Designing an antibody Fv against a cyanobacterial SH3b domain

The target was an SH3b domain-containing protein from Cyanophyceae, and the sequence used may be a single domain of it. The site covered several strands and their adjoining loops, a surface that mixed arginines and small polar residues with aromatic and aliphatic side chains.

Target sequence: MSDCNVRIVGRERGTRVNLRDGAGTEYSSPSYLLVGQYVNMLNNASGNRISREDSEGYTWYYVEYEPSATRGWLREDFIAPRCS

Starting Fv: VH: EVQLVESGAEVKKPGASVKVSCKASGYTFTDYEIHWVRQAPGQRLEWMGWISAKRGDTKYSQKFQDRVTITRDTSASTAYMELSSLRSEDTAIYYCARKEDYSSDGDYYEVDKGLDYWGQGTLVTVSS VL: QSALTQPASVSGSPGQSITISCTGTSSDVGLEGAVSWFQQHPGKAPKLMLYDNSKRPSGVSSRFSGSKSGNTASLTISGLQAEDEADYYCSSDNLDRQIVFGGGTKLTVL

A model of the two together, with the target as the first chain:
């Protein structure tokens, strides 16, 4: 359906943000992304945003960094603005 | 003071395996990855892979992924690299080196300090 | 796979400045890659001289500086001294947390 391309946010452009293989800090971070890069927020087969809550109540989103086709989970506070 | 102390030199025949140990001290072992890098005589440094001391997950160089296994024992603050099906071209000095594991936090990080401390190196000689 | 490209050797006289280049792809040395530089004397383990393209560890002389432009990183040593004679390696830390080393550069101080 509609694409949702969002910017990774943080204190400074170029700061590294862990890209995790699950929703939560207990999951491995096989890759990272940089503040200022853009990612596509991925949807499930029903067209709904893929998301999960961690044990601290934060929402995580499944994203794709298109240049390398790398996928992983980012916590909501590193992503803005959201696609409604 | 930070130290990485590797096991002693090894002499192996082709087809055998070798397992090199890397004992860490002077820092919190579980805050770091342990990377393995080798150097054949007169050759360049060659990255083999790493292990997260905390989680035990690994990443391997594509060149070595079929023959290398990296493990660790957190109670002993020790990492291990095992290379199987040895060939003469595997004759090299094998180094361990640490890298801060920024993946253990949910927050982003500003600085990646790289491979800041290295073991003394372990010579593995493969000859028939 | 592909190594980062360094010149095989460079030379300079005491007191001069020299620069060692390290060239790769955008995924290795470009906007996403973090470059480290290592000094290695004969028979010794490598020593980290620069990390994150241009930052110095504690205890490393300010004579060592680094920069990155496009797909090329540079190590500059000013005020060249005899003790600087060694092999120098660059490495890239990419977004997939893999490391690739350059082929190494032998620095001779004449």
């Amino acid at each position: 359906m509609s694409d949702c391309n969002v910017r990774i946010v943080g204190r400074e452009r170029g700061t590294r943000v862990n890209l995790r293989d699950g929703a939560g800090t207990e999951y491995s971070s096989p890759s990272y992304l940089l503040v200022g890069q853009y990612v596509n927020m991925l949807n499930n087969a029903s067209g709904n945003r893929i998301s999960r809550e961690d044990s601290e109540g934060y929402t995580w989103y499944y994203v794709e960094y298109e240049p390398s086709a790398t996928r992983g989970w980012l916590r909501e506070d590193f992503i803005a603005p959201r696609c409604s | 003071e930070v130290q990485l102390v590797e096991s002693g030199a090894e002499v192996k025949k082709p087809g055998a395996s070798v397992k090199v140990s890397c004992k860490a001290s002077g820092y919190t072992f579980t805050d770091y990855e342990i990377h393995w890098v080798r150097q054949a005589p007169g050759q360049r440094l060659e990255w083999m892979g790493w292990i997260s001391a905390k989680r035990g997950d690994t990443k391997y160089s594509q060149k070595f992924q079929d023959r290398v296994t990296i493990t660790r024992d957190t109670s002993a603050s020790t990492a291990y690299m095992e290379l199987s099906s040895l060939r003469s071209e595997d004759t090299a000095i094998y180094y361990c080196a640490r890298k801060e594991d920024y993946s253990s936090d949910g927050d982003y990080y500003e600085v990646d300090k790289g491979l800041d401390y290295w073991g003394q190196g372990t010579l593995v000689t493969v000859s028939s | 796979q592909s190594a980062l490209t360094q010149p095989a050797s460079v030379s300079g006289s005491p007191g001069q400045s020299i620069t060692i280049s390290c060239t790769g792809t955008s995924s290795d040395v470009g906007l996403e890659g973090a470059v480290s530089w290592f000094q290695q004397h004969p028979g010794k383990a490598p020593k980290l001289m620069l990390y994150d393209n241009s930052k110095r560890p504690s205890g490393v002389s300010s004579r060592f500086s680094g920069s990155k432009s496009g797909n090329t990183a540079s190590l500059t040593i000013s005020g060249l001294q005899a003790e600087d004679e060694a092999d120098y390696y660059c490495s890239s830390d990419n977004l997939d947390r893999q490391i690739v080393f350059g082929g190494g550069t032998k620095l001779t101080v004449l």

All structures and outcomes here were predicted by a structural model, and however plausible, none was checked by experiment. Binder residues are marked HC for the heavy chain or LC for the light chain, and unmarked residues belong to the target. Numbering runs sequentially along each chain and follows no antibody scheme.

In the starting model, CDR-H2 lay against the loop from Thr25 to Pro30. CDR-H3 reached across Arg16, Asn18 and Arg20 to Arg75 and Phe78, while CDR-L3 covered Ser29 through Tyr32 and touched Tyr65. This Fv was the initial running best, and each design was built on, and compared with, the running best of the moment.

The first design put arginine in place of HC Ser103, in CDR-H3, and was a poorer predicted binder. The serine had rested against Ser29, with its backbone hydrogen-bonded to Arg20. The variant could not be placed reliably, but a long cationic side chain may have fitted badly so near Arg20.

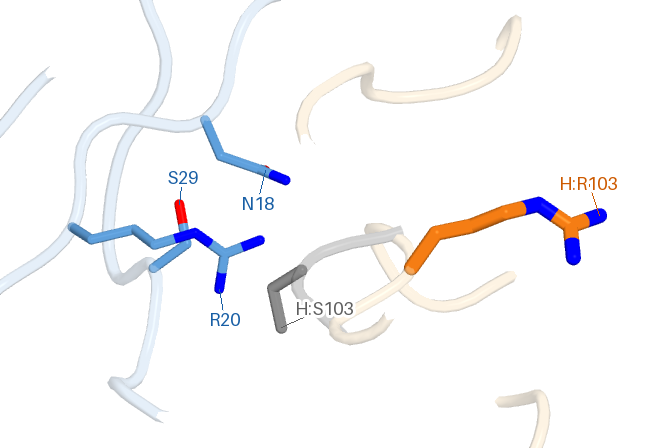
Arginine in place of HC Ser103 near Asn18, Arg20 and Ser29, with the old side chain gray, the new one orange and target residues blue. Throughout, dashed lines are the polar contacts of just the one model drawn; the text follows the consensus of the predictions, so the two can differ.

Proline in place of HC Arg55, in CDR-H2, together with alanine in place of HC Ser103, was computed to be unfavorable. HC Arg55 had hydrogen-bonded to the backbone of Thr25 and Glu26, which proline cannot do, and alanine removed the hydroxyl from the residue beside Ser29. The new binding mode was uncertain, and neither substitution could be singled out.

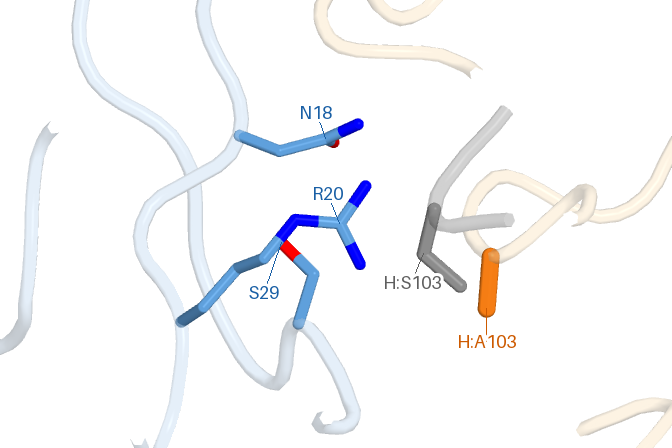
Alanine in place of HC Ser103, with Asn18, Arg20 and Ser29.

Threonine in place of both HC Arg55 and HC Tyr108 gave a poorer predicted binder. The pair removed the arginine that reached the target's loop backbone and the CDR-H3 ring that lay against Phe78. Threonine may have been too short for either role, though the model offered no dependable geometry to show it.

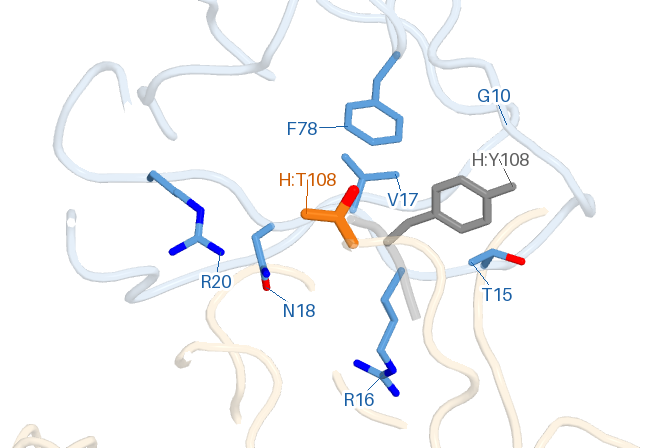
Threonine in place of HC Tyr108, with target residues including Val17, Asn18 and Phe78.

Threonine in place of LC Arg97, in CDR-L3, was computed to be unfavorable. This arginine had stretched along Ser29, Pro30, Ser31 and Tyr32 and hydrogen-bonded to Asn18 and Ser29. The variant found no well-defined position, and a short branched side chain probably could not cover the same ground.

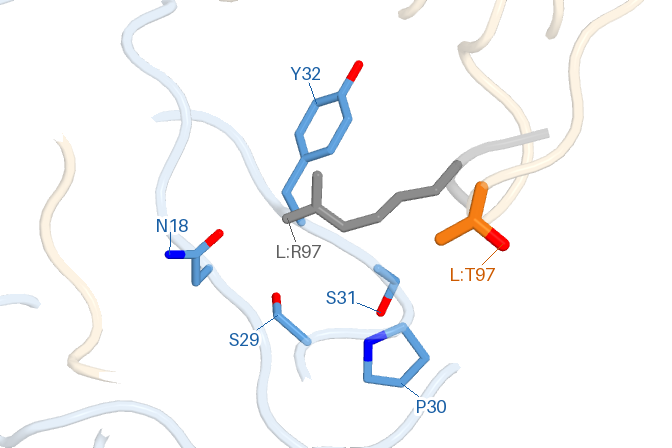
Threonine in place of LC Arg97, laid onto the earlier design's pose beside Asn18 and Ser29 through Tyr32.

With alanine in place of HC Arg55 as its only substitution, the next design was a poorer predicted binder. Its contacts could not be assigned with confidence. Alanine removed a positive charge close to Arg20, so the result suggested that the arginine's bonds to the backbone of Thr25 and Glu26 were worth more than any repulsion cost.

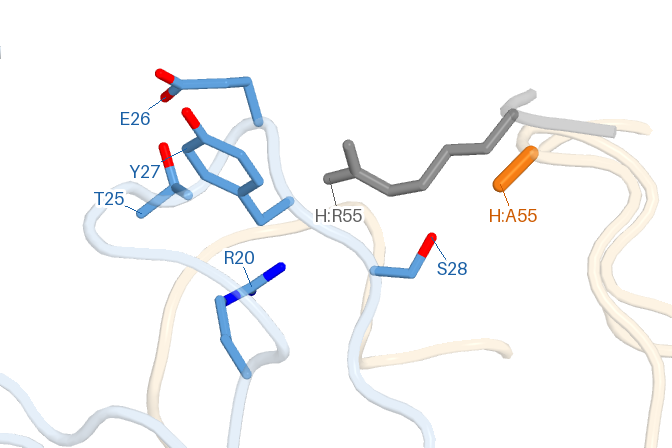
Alanine in place of HC Arg55, near Arg20 and Thr25 through Ser28.

Asparagine in place of LC Asp96, in CDR-L3, was computed to be favorable, and this design became the running best. Both residues only grazed Pro30, Ser31 and Thr70, and the backbone of LC Asp93 lost its hydrogen bond to Tyr32. Removing the charge may have helped, but the contacts did not explain the gain.

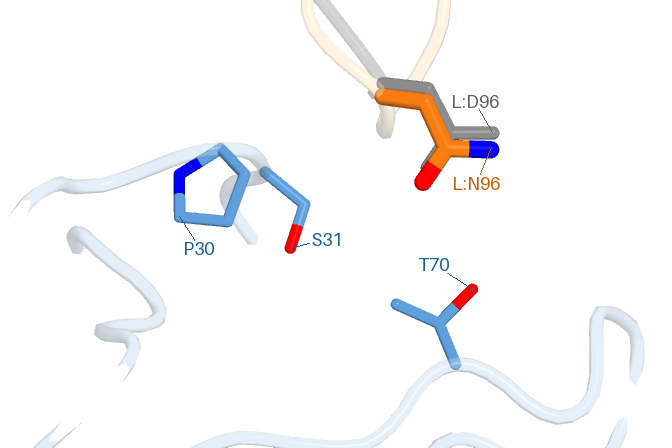
Asparagine in place of LC Asp96, beside Pro30, Ser31 and Thr70.

Leucine in place of both HC Tyr108 and LC Gly33 left predicted binding about the same, and neither was kept. HC Leu108 preserved the contact with Phe78 and added Arg75. In CDR-L1, LC Leu33 met Tyr32 and Leu34, where glycine had made no consistent contact. Other gains included a salt bridge from HC Glu110 to Arg16, yet the extra contacts brought no clear benefit.

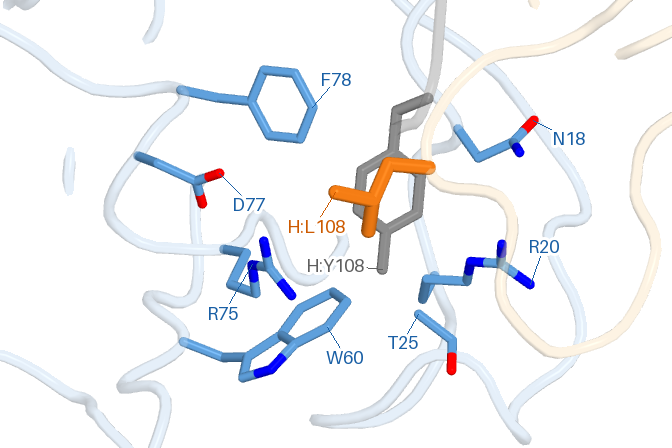
Leucine in place of HC Tyr108, with target residues including Trp60, Arg75 and Phe78.

Arginine in place of HC Ser103, combined with histidine in place of LC Asn96, produced a much poorer predicted binder. Neither the backbone bond to Arg20 nor the light contacts around Thr70 could be followed into the uncertain new complex. This arginine had already been unfavorable alone, which made it a suspect, but the histidine's share was unknown.

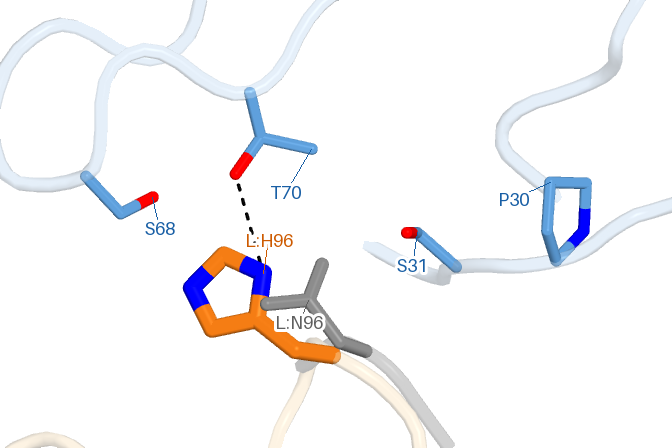
Histidine in place of LC Asn96, near Pro30, Ser31, Ser68 and Thr70.

Glutamine in place of HC Asp107, in CDR-H3, gave a better predicted binder and was carried forward. The aspartate had paired with Arg75 in the starting model, but in the running best it merely brushed Phe78. Glutamine settled against Val17, Asn18, Trp60 and Phe78, bonded to the backbone of Asn18 through both its main chain and side chain, and hydrogen-bonded to Arg20. A longer, neutral amide seemed to suit this hydrophobic patch with polar edges.

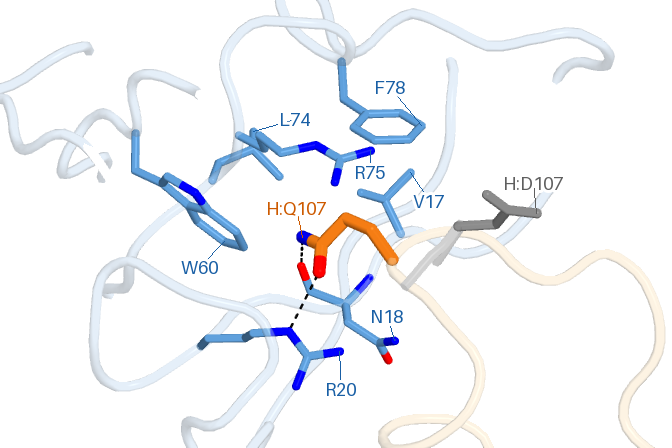
Glutamine in place of HC Asp107 among Val17, Asn18, Arg20, Trp60 and Phe78, with the old binder laid onto the new pose.

Two CDR-L3 substitutions, glutamate in place of LC Asp93 and phenylalanine in place of LC Leu95, were together computed to be favorable, and both were kept. LC Phe95 retained the leucine's main-chain bond with Tyr32 and its packing against Tyr32 and Tyr65, and also reached Leu33, Leu34, Gln37 and Thr70. LC Glu93 stayed against Tyr32, bonding through its backbone where aspartate had used its side chain. Meanwhile Arg16 traded a salt bridge with LC Asp52 for one with HC Asp112. The ring's broader coverage was an attractive explanation, although this design did not separate the substitutions.

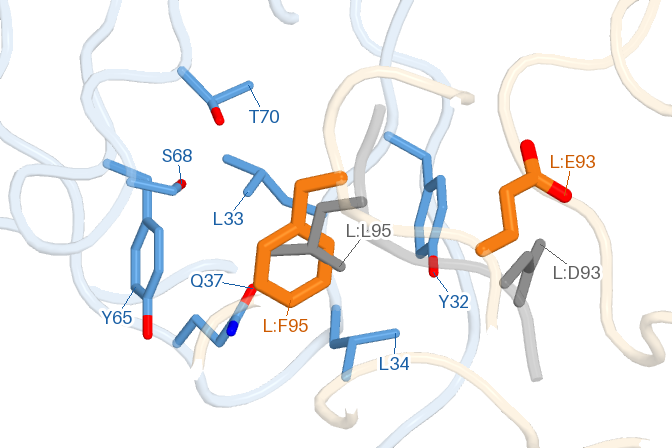
Phenylalanine in place of LC Leu95 and glutamate in place of LC Asp93, around Tyr32, Leu33, Leu34, Gln37 and Tyr65.

Isoleucine in place of HC Ser104 and asparagine in place of HC Glu110, both in CDR-H3, made a better predicted binder, which took over as the running best. The serine had scarcely reached Arg20 and Thr25, whereas the isoleucine's backbone bonded to Arg20. HC Asn110 gave up the glutamate's salt bridge with Arg11, but lay against Arg16, paired with its main chain and hydrogen-bonded to Asn18. The two together may have seated the loop better along this strand.

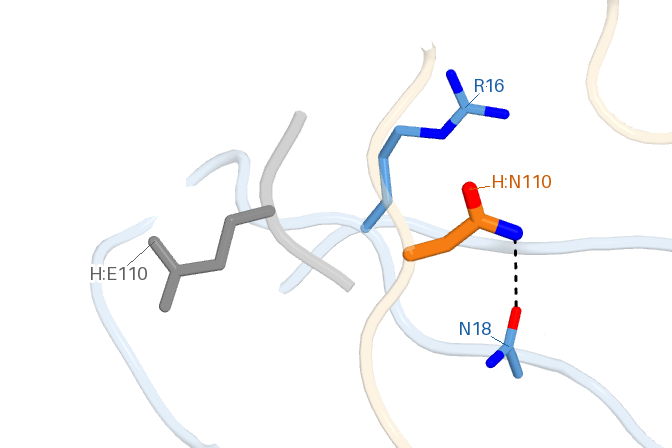
Asparagine in place of HC Glu110 beside Arg16 and Asn18, with the old binder laid onto the new pose.

Valine in place of LC Arg97 was computed to be strongly unfavorable. The arginine had covered Pro30, Ser31 and Tyr32 despite lying near the like charge of Arg16, and without it the model could not settle on a binding mode. As with threonine, the loss of reach was a likely cause.

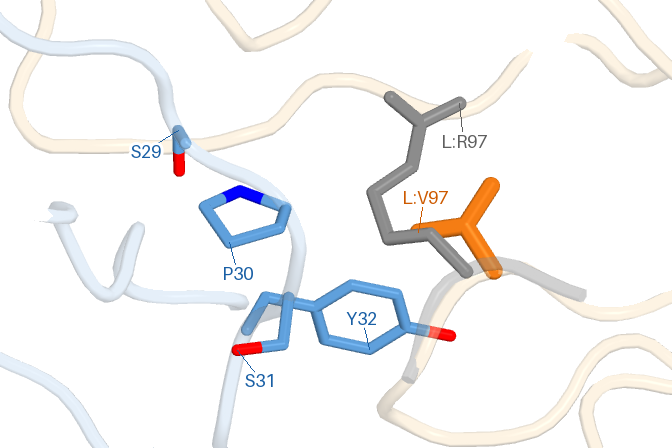
Valine in place of LC Arg97, alongside Ser29 through Tyr32.

A design with serine in place of HC Asn110 and asparagine in place of LC Arg97 was a far poorer predicted binder. It shortened both the residue engaging Arg16 and Asn18 and the one covering Pro30 through Tyr32, and no trustworthy complex emerged. The result agreed with the other replacements of LC Arg97, though the serine may also have contributed.

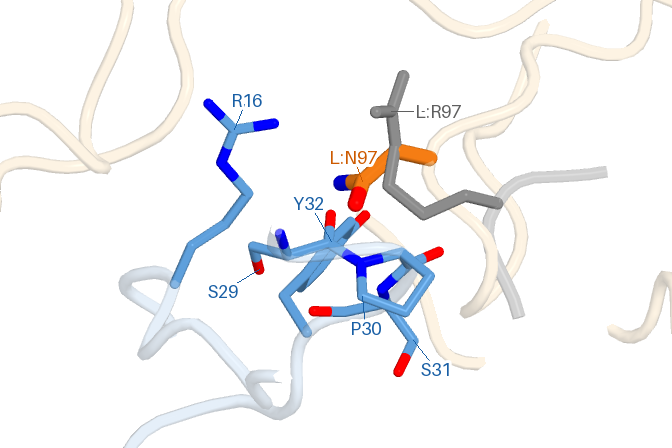
Asparagine in place of LC Arg97, with Arg16 and Ser29 through Tyr32.

Methionine in place of HC Tyr108 was computed to be roughly neutral and was not retained. By now the tyrosine lay against Thr25, Trp60, Arg75 and Phe78, with a hydrogen bond to Arg75 and a main-chain bond with Asn18. Methionine kept Phe78 but otherwise faced Gly10, Arg11, Thr15 and Val17, apparently exchanging one patch for another of similar value.

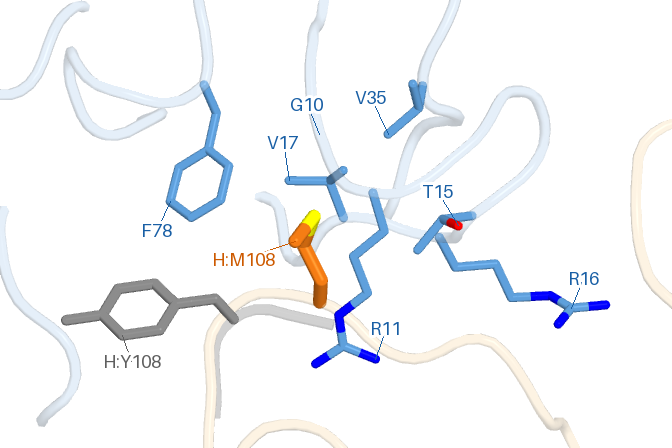
Methionine in place of HC Tyr108, near Gly10, Arg11, Thr15, Val17 and Phe78.

Glycine in place of HC Tyr109, with leucine back in place of LC Phe95, was computed to be unfavorable. In CDR-H3, glycine made a main-chain bond with Arg16 but lost the tyrosine's packing against Arg11, Thr15, Val17 and Phe78. Leucine held Tyr32 and Tyr65 while letting go of Leu33, Leu34, Gln37 and Thr70. Either loss of surface could have been responsible.

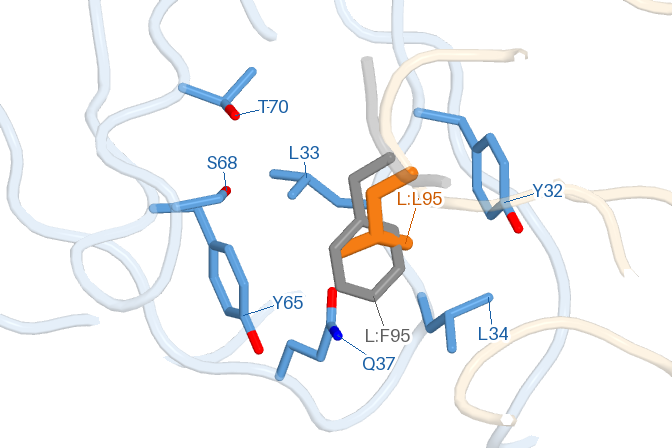
Leucine in place of LC Phe95, with Tyr32, Leu33, Leu34, Gln37, Tyr65 and Thr70.

Glutamate in place of HC Tyr108 and histidine in place of HC Tyr109 yielded a better predicted binder, and both entered the running best. HC Glu108 left Thr25, Trp60 and Arg75 for much of the surface that HC Tyr109 had occupied. It lay against Gly10, Arg11, Thr15, Val17 and Phe78 and hydrogen-bonded to Arg11 and Thr15, while HC His109 paired its main chain with Arg16. Methionine had reached the same patch, and glycine had made the same backbone bond, in designs that brought no gain. The benefit may therefore have come from having both, or from glutamate's polar contacts in a basic neighborhood.

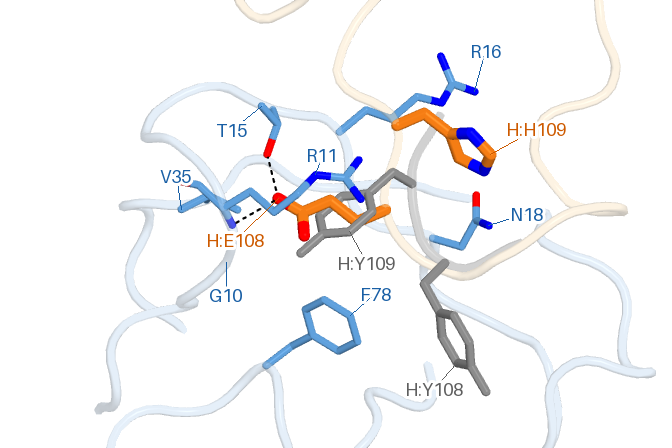
Glutamate in place of HC Tyr108 and histidine in place of HC Tyr109, near Gly10, Arg11, Thr15, Arg16 and Phe78.

Glutamine in place of LC Asn96 made little difference to predicted binding, so asparagine stayed. Both amides hydrogen-bonded to Thr70, and the extra methylene appeared to add nothing.

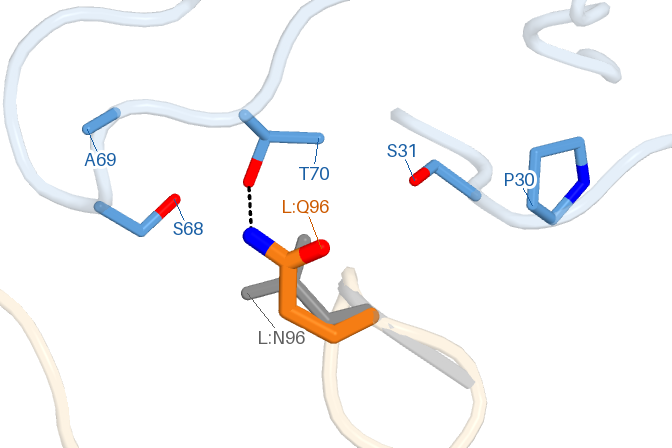
Glutamine in place of LC Asn96, beside Pro30, Ser31 and Ser68 through Thr70.

The best design overall was the one that introduced HC Glu108 and HC His109. It also carried HC Ile104, HC Gln107, HC Asn110, LC Glu93, LC Phe95 and LC Asn96, and it was a far better predicted binder than the starting Fv, with a confidently modelled interface.

Final Fv: VH: EVQLVESGAEVKKPGASVKVSCKASGYTFTDYEIHWVRQAPGQRLEWMGWISAKRGDTKYSQKFQDRVTITRDTSASTAYMELSSLRSEDTAIYYCARKEDYSIDGQEHNVDKGLDYWGQGTLVTVSS VL: QSALTQPASVSGSPGQSITISCTGTSSDVGLEGAVSWFQQHPGKAPKLMLYDNSKRPSGVSSRFSGSKSGNTASLTISGLQAEDEADYYCSSENFNRQIVFGGGTKLTVL

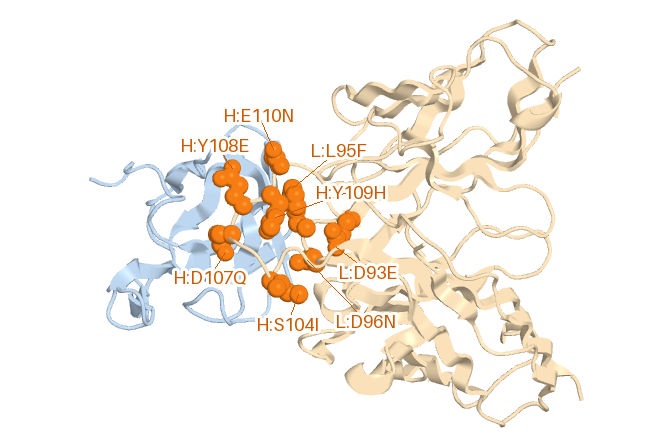
The whole final complex, with the target pale blue, the binder pale orange and side chains that differ from the start shown as orange spheres.

Against this target, the predictions favored a CDR-H3 that laid its backbone along Arg16, Asn18 and Arg20. The clearest side-chain preference there was the neutral amide of HC Gln107, against Val17, Trp60 and Phe78. Polar HC Glu108 beside Arg11 and Thr15 was favored together with HC His109, as was HC Asn110 together with HC Ile104. In CDR-L3, the predictions favored the long side chain of LC Arg97 over Pro30 through Tyr32, an amide at LC position 96 near Thr70, and, in company with LC Glu93, the aromatic LC Phe95 across Tyr32, Leu34 and Tyr65. In CDR-H2, they favored keeping HC Arg55 to bond to the backbone of Thr25 and Glu26.

The predictions went against shortening either of those binder arginines, putting arginine at the small HC Ser103, or stripping the rings from HC position 109 and LC position 95 together. A nearby like charge was a poor reason to remove a side chain that was making good contacts.